# Substitutions in a nanobody against a RelE/ParE family toxin

The target was a bacterial RelE/ParE family toxin from a type II toxin-antitoxin system.

Target sequence: MLFTYDFAIINDKVPMIEFLESLTLKERAKVFVYIDKFIELKNNGLQPKENLSKHIGDGIFELRVSFGNRIARNFYFYESNGQIIFTHGFIKKEQKTPDKEIQKAISIRKVFRGSK

Starting nanobody, numbered sequentially along the chain: EVQLVESGGGVVQPGGSLRLSCAASGFTISNRPMYWYRQAAGIERELIASIFFFGDTYYVDSVKGRFTISRDNSENTMYLQMNSLRAEDTGLYYCARPKGVVPNGRNPSPSDMDYWGQGTLVTVSS

Modelled complex:
Amino acid sequence: MLFTYDFAIINDKVPMIEFLESLTLKERAKVFVYIDKFIELKNNGLQPKENLSKHIGDGIFELRVSFGNRIARNFYFYESNGQIIFTHGFIKKEQKTPDKEIQKAISIRKVFRGSK
Amino acid sequence: EVQLVESGGGVVQPGGSLRLSCAASGFTISNRPMYWYRQAAGIERELIASIFFFGDTYYVDSVKGRFTISRDNSENTMYLQMNSLRAEDTGLYYCARPKGVVPNGRNPSPSDMDYWGQGTLVTVSS
Repeated sequence: MLFTYDFAIINDKVPMIEFLESLTLKERAKVFVYIDKFIELKNNGLQPKENLSKHIGDGIFELRVSFGNRIARNFYFYESNGQIIFTHGFIKKEQKTPDKEIQKAISIRKVFRGSK
Repeated sequence: EVQLVESGGGVVQPGGSLRLSCAASGFTISNRPMYWYRQAAGIERELIASIFFFGDTYYVDSVKGRFTISRDNSENTMYLQMNSLRAEDTGLYYCARPKGVVPNGRNPSPSDMDYWGQGTLVTVSS
């Protein structure tokens, strides 16, 4: 099975793109580089290290991208056929993952699956 | 209902210019990558130009430097400015919307598209 990725579309909006628009050009490019590396690792049968990706709960996972002084946390879930769907991203402000971001990802997943 | 409607095709001499339009309805054009394809007689549709959500663009080598893809989000319309037209540019030009948001590489297959326009004919002849 070959893993692929996409971004969730919610009511004609794309929350991941909205997040990426908030980043600098360098930061945005780095997010895409890291997503590509993550997909490549999975397609080579490798396990990503925890500082790159981990399960956050309720089937929501994160991909971490460091810009030096800032960390983008990009939430995703698995869909059928090896598809990885990113729900949204945010800049880490606290050590603990805010419950509101987890609930946002779950809500996006629900709308995504209901629109299929 | 999603619709894509191309216009602006016509007959033009070599070296001439045309501007194609792709009017979109039923979705917001800036929330997707968008593509121009062309189809010459006896040939499969080929990608010629792409525009992505942040405004970056891609062109196949045969049109690079001559064609410019753009969009006007206030008009929900994509454009293809075609300059220095050649006889080999003759064909039916289609705009297309992908099934997903993230392009499958720079050269997505026509099967990656869920909506096509009807096409607009460009004829480059003396």

Every structure and outcome here came from computational prediction, and none was measured in a laboratory.

## 1. V to I at position 102

Our model estimated that V to I at position 102, in the binder's CDR3 loop, left binding about the same. Both residues lay against target Y5, D6 and F7 and made a backbone hydrogen bond to D6. The extra carbon apparently added little, and the starting design remained the parent sequence, the base for the next variant.

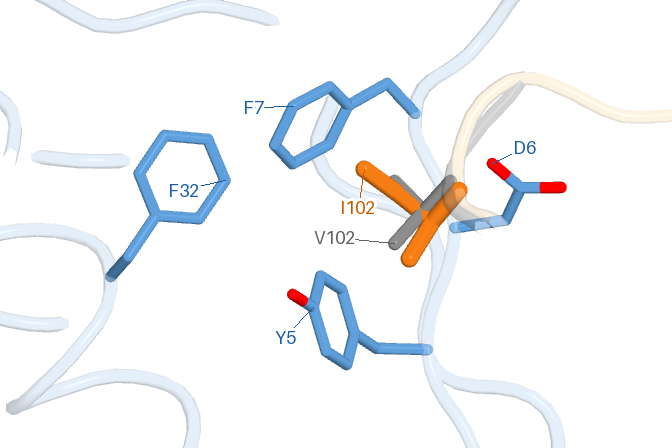
V to I at position 102, with the old side chain gray, the new one orange, and target Y5, D6, F7 and F32 blue. The close-ups each come from a single predicted structure, whose polar contacts are dashed; only those that persist from model to model count as bonds in the text.

## 2. R to V at position 32

In the prediction, R to V at position 32, in CDR1, seemed to hurt binding badly. Arginine had rested against target I9, whereas the valine variant could not be placed reliably. The long reach or positive charge may have mattered, and R32 stayed.

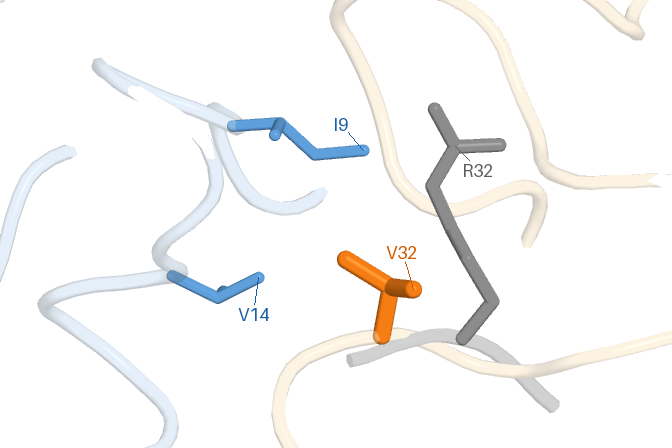
R to V at position 32, with target I9 and V14.

## 3. F to W at position 53

With F to W at position 53, in CDR2, binding was predicted to go up. Phenylalanine had touched only target I17, while tryptophan also reached F7 and F32. Its larger ring system probably covered this hydrophobic patch more fully. Binder N31 also gained contact with target V14, and W53 entered the parent sequence.

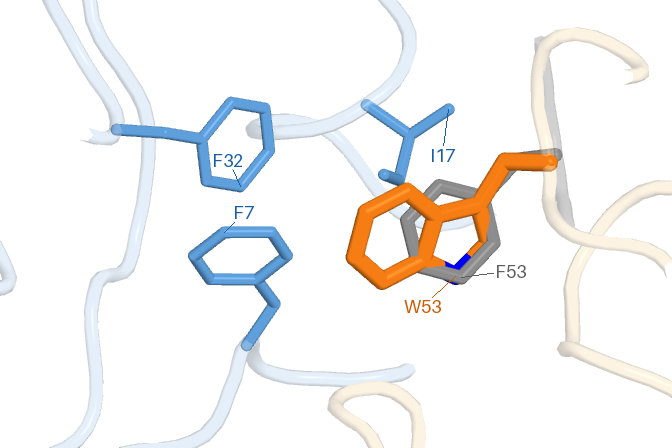
F to W at position 53, with target F7, I17 and F32.

## 4. G to E at position 100

The model estimated that G to E at position 100, in CDR3, greatly diminished binding. Glycine had only grazed target D6, and glutamate put a second negative charge beside it. Repulsion was the likely cause, and glycine was kept.

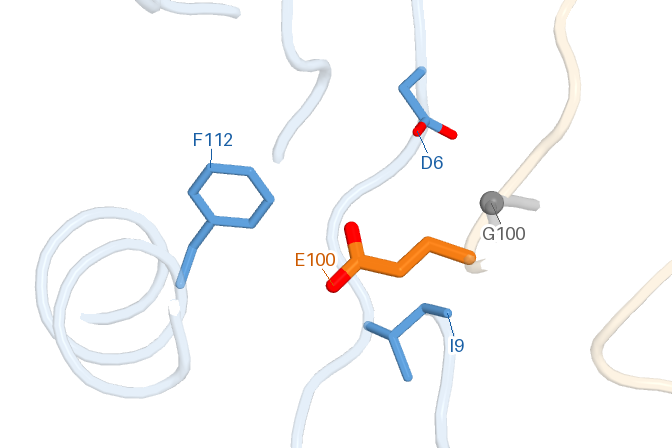
G to E at position 100, with target D6, I9 and F112.

## 5. F to Y at position 27

F to Y at position 27, in CDR1, seemed to help predicted binding. Local contacts did not explain this: phenylalanine had brushed target D12, and tyrosine made no consistent contact.

The binder shifted, however. Its R32 gained a salt bridge with target D6, while its N31 met target I9 and hydrogen-bonded to the side chain of D12 instead of the backbone. Binder T28 and V101 lost their backbone hydrogen bonds to target D12 and D6, respectively. Y27 joined W53 in the parent sequence.

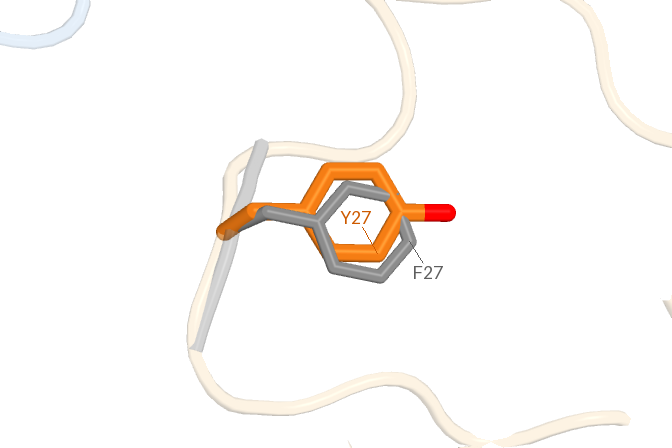
F to Y at position 27, with the old binder overlaid on the new pose and no target residue near enough to draw.

## 6. N to G at position 31

When N to G at position 31 was applied in CDR1, predicted binding fell sharply. Asparagine had contacted target I9 and V14 and hydrogen-bonded to D12, but glycine barely reached V14. Losing the side chain apparently cost both packing and a polar anchor, so N31 stayed.

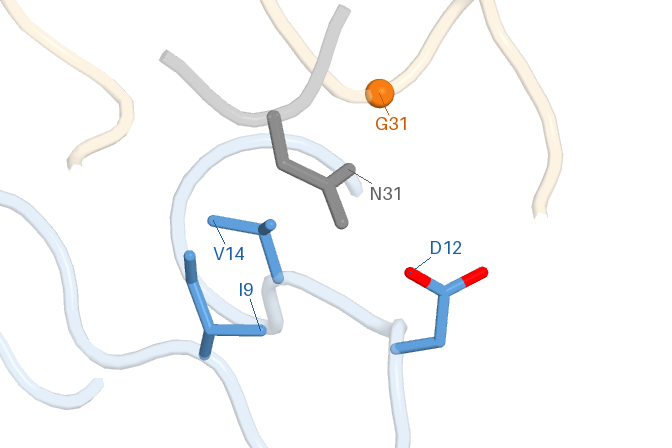
N to G at position 31, with target I9, D12 and V14.

## 7. F to W at position 54

By our model's estimate, F to W at position 54, in CDR2, weakened binding greatly. Phenylalanine had nestled among target I17, L20, E21, R28 and F32. Tryptophan lost I17 and E21, the pose shifted, and binder N31 lost its hold on target I9, D12 and V14. This mostly helical site seemed to fit the smaller ring better, and F54 was retained.

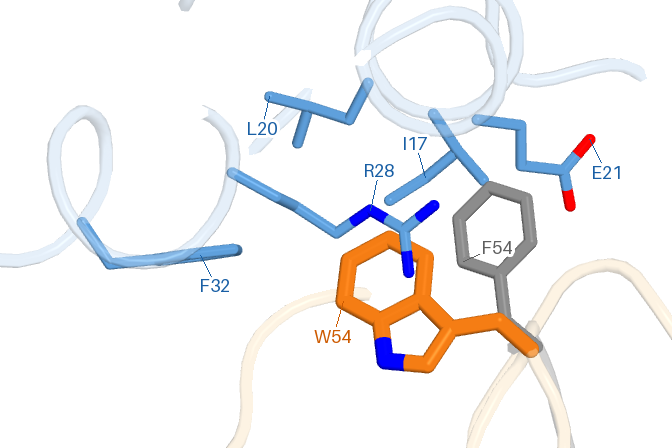
F to W at position 54, with the old binder overlaid on the new pose beside target I17, L20, E21, R28 and F32.

## 8. N to D at position 31

N to D at position 31 appeared very harmful to modelled binding. Aspartate only skimmed target D12 and V14, without asparagine's hydrogen bond or I9 contact. Although similar in shape, it lacks the amide hydrogen-bond donor, and its charge probably repelled D12. The pose shifted, breaking binder T28's bond to target D12 and binder R32's salt bridge. The variant was dropped.

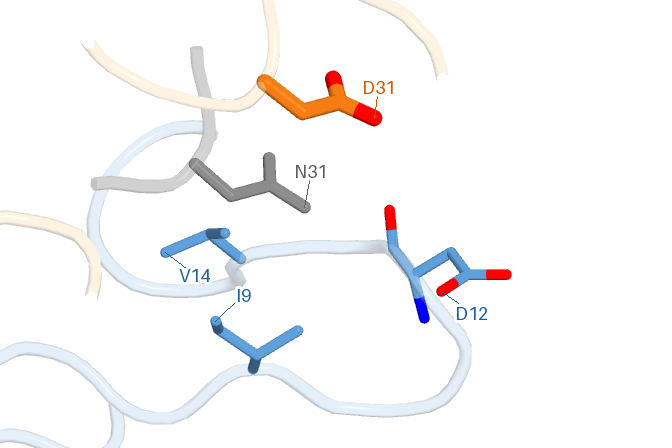
N to D at position 31, with target I9, D12 and V14.

## 9. K to H at position 99

With K to H at position 99, in CDR3, binding was expected to go down. Lysine's backbone had hydrogen-bonded to target Q83, while histidine had no lasting contact, and the shifted binder lost its R32 salt bridge. Since the Q83 bond came from the backbone, the side chain may have acted indirectly, through loop shape. K99 stayed.

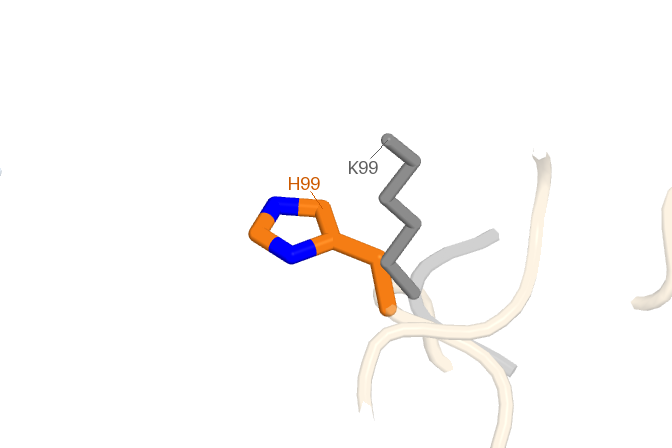
K to H at position 99, with the old binder overlaid on the new pose and no target residue near enough to draw.

## 10. P to E at position 103

Our model estimated that P to E at position 103, in CDR3, severely reduced binding. Proline had sat against target D36, I39 and E40, whereas glutamate made no steady contact and the pose moved. The substitution plausibly loosened the loop while bringing negative charge toward an acidic helix. The parent sequence kept proline.

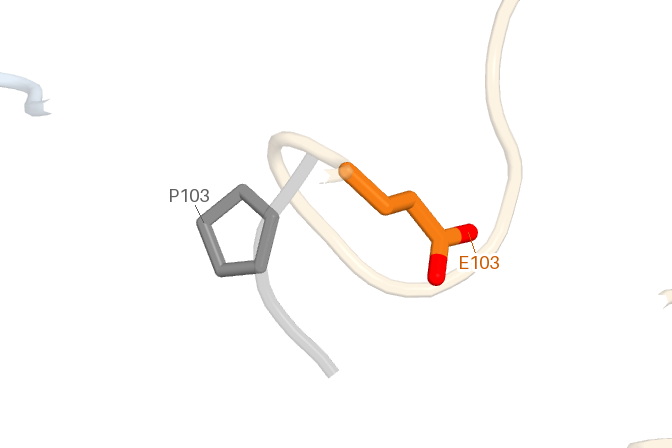
P to E at position 103, with the old binder overlaid on the new pose and no target residue near enough to draw.

## 11. N to K at position 104

N to K at position 104, in CDR3, seemed to hurt computed binding. Asparagine's backbone hydrogen bond to target D36 disappeared, and lysine only brushed target T4, Y5 and Q83 in a shifted pose. The added positive charge found no salt bridge, perhaps because the loop sat differently. N104 was kept.

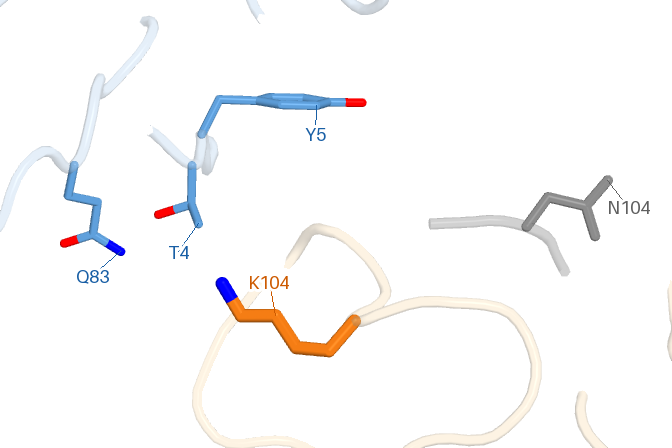
N to K at position 104, with the old binder overlaid on the new pose beside target T4, Y5 and Q83.

## 12. W to M at position 53

Once W to M at position 53 was applied, predicted binding dropped steeply. In the parent sequence, tryptophan spanned target Y5, F7, I17 and F32. Methionine kept only I17, and the pose shifted. A flexible hydrophobic chain apparently could not replace a broad ring among aromatic neighbors, so W53 stayed.

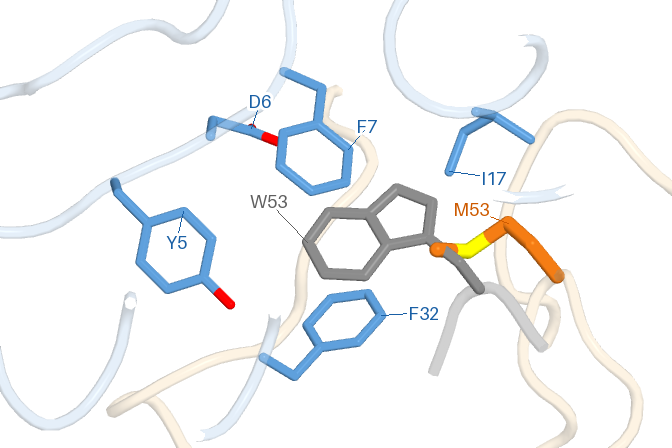
W to M at position 53, with target Y5, F7, I17 and F32.

## 13. F to D at position 54

The model estimated that F to D at position 54 greatly diminished binding. Of phenylalanine's partners, only target R28 remained in faint contact, and the binder adopted a different pose. A short, charged side chain probably suited target I17, L20 and F32 poorly, even with an arginine nearby. The variant was set aside.

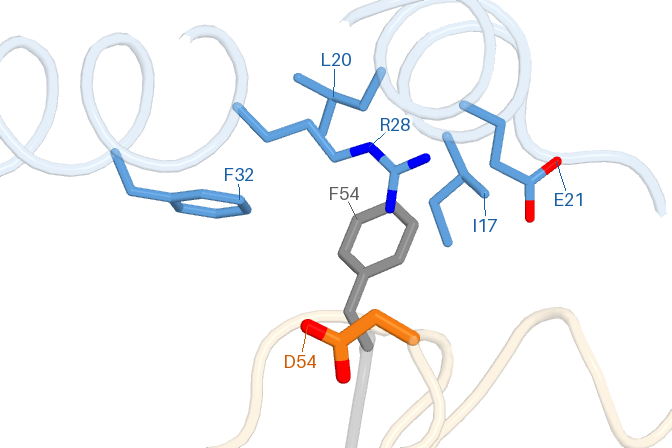
F to D at position 54, with target I17, L20, E21, R28 and F32.

## 14. R to H at position 106

R to H at position 106, in CDR3, looked very damaging to predicted binding. Arginine had lain against target E40 and formed a salt bridge with it. Histidine held no stable contact, and the pose shifted. Being shorter and mostly neutral, it presumably could not sustain that pairing. R106 remained.

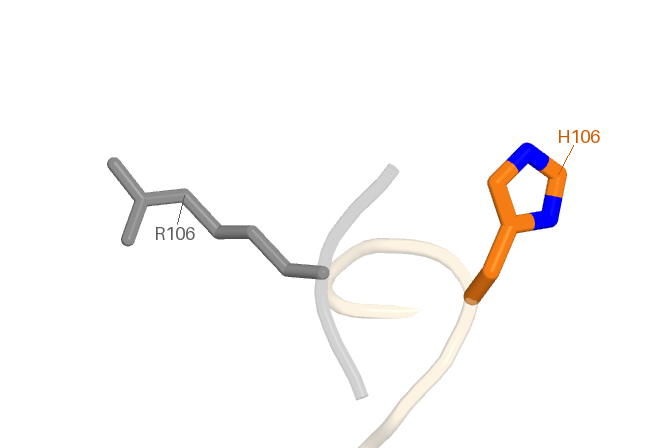
R to H at position 106, with the old binder overlaid on the new pose and no target residue near enough to draw.

## 15. N to L at position 31

With N to L at position 31, binding was predicted to decline. Leucine contacted target I9, D12 and V14 but could not make asparagine's hydrogen bond, and binder R106 also lost target E40. The retained packing may explain why leucine cost less than glycine or aspartate. The parent sequence kept N31.

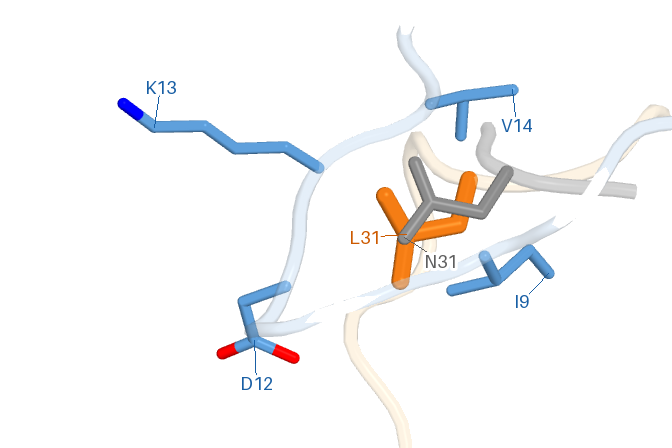
N to L at position 31, with target I9, D12, K13 and V14.

## 16. F to H at position 54

Our model estimated that F to H at position 54 made binding much weaker. No reliable pose emerged, so new contacts could not be assessed. A smaller, more polar ring may have been a poor match for the largely hydrophobic site that phenylalanine filled. F54 stayed.

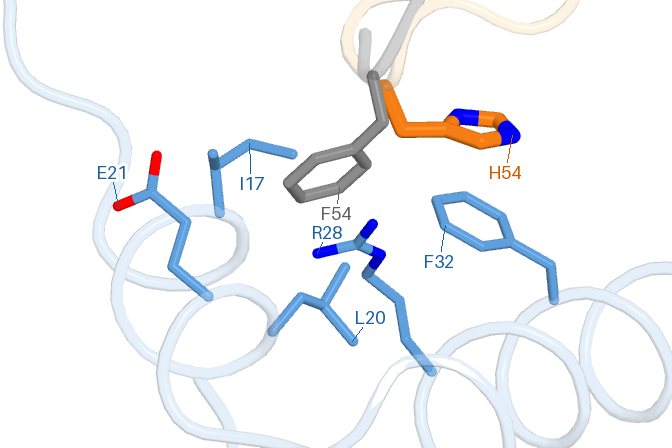
F to H at position 54, with the variant overlaid on the earlier pose beside target I17, L20, E21, R28 and F32.

## 17. W to I at position 53

W to I at position 53 seemed to hurt modelled binding severely. Like methionine, isoleucine kept target I17 but lost Y5, F7 and F32 as the pose shifted. This again suggested that hydrophobicity alone was insufficient, and W53 was kept.

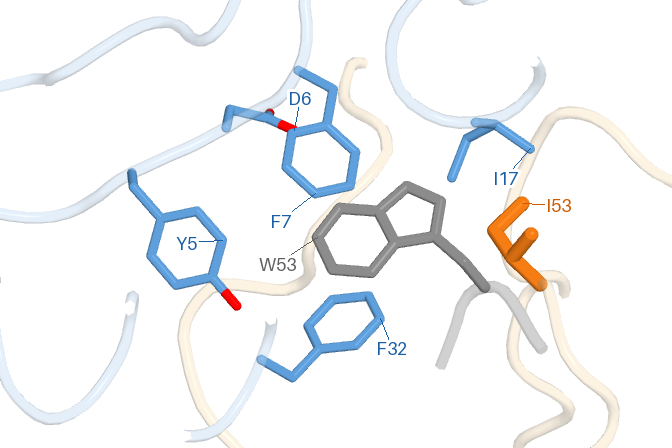
W to I at position 53, with target Y5, F7, I17 and F32.

## The final design and what the predictions favored

The best design carried F to Y at position 27 and F to W at position 53. It was predicted to bind far better than the starting nanobody, with a confidently modelled interface.

Final sequence: EVQLVESGGGVVQPGGSLRLSCAASGYTISNRPMYWYRQAAGIERELIASIFWFGDTYYVDSVKGRFTISRDNSENTMYLQMNSLRAEDTGLYYCARPKGVVPNGRNPSPSDMDYWGQGTLVTVSS

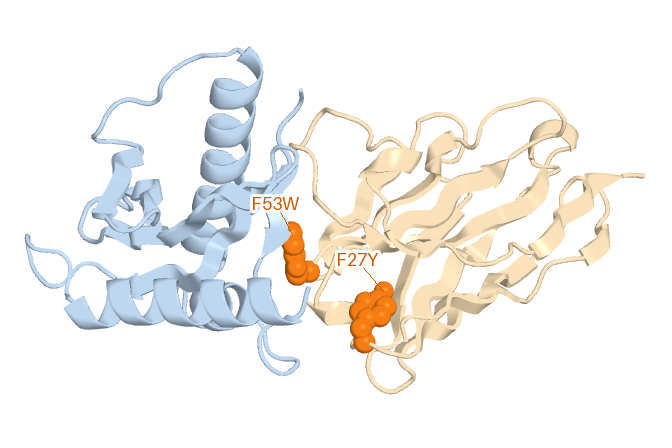
The final complex, with the target pale blue, the binder pale orange and the changed side chains as orange spheres.

In CDR2, the predictions favored two aromatics of different sizes: tryptophan at 53 across target Y5, F7, I17 and F32, and phenylalanine at 54 among target I17, L20, E21, R28 and F32.

In CDR1, they favored hydrogen bonds from T28 and N31 to target D12, with N31 also packing against target I9 and V14, and arginine at 32 opposite target D6. Tyrosine at 27 seemed to help indirectly.

In CDR3, they favored glycine over glutamate at 100, proline at 103 against the acidic helix, and arginine at 106 paired with target E40. The backbones of binder K99, V101 and N104 bonded to target Q83, Y5 and D36, respectively, which argued for preserving the loop's shape.

The predictions disfavored acidic side chains at 31, 100 and 103, all near target carboxylates, along with smaller nonaromatic residues at 53 and bulkier or more polar ones at 54. They also argued against giving up the amide at 31, either interface arginine, or the original residues at 99 and 104.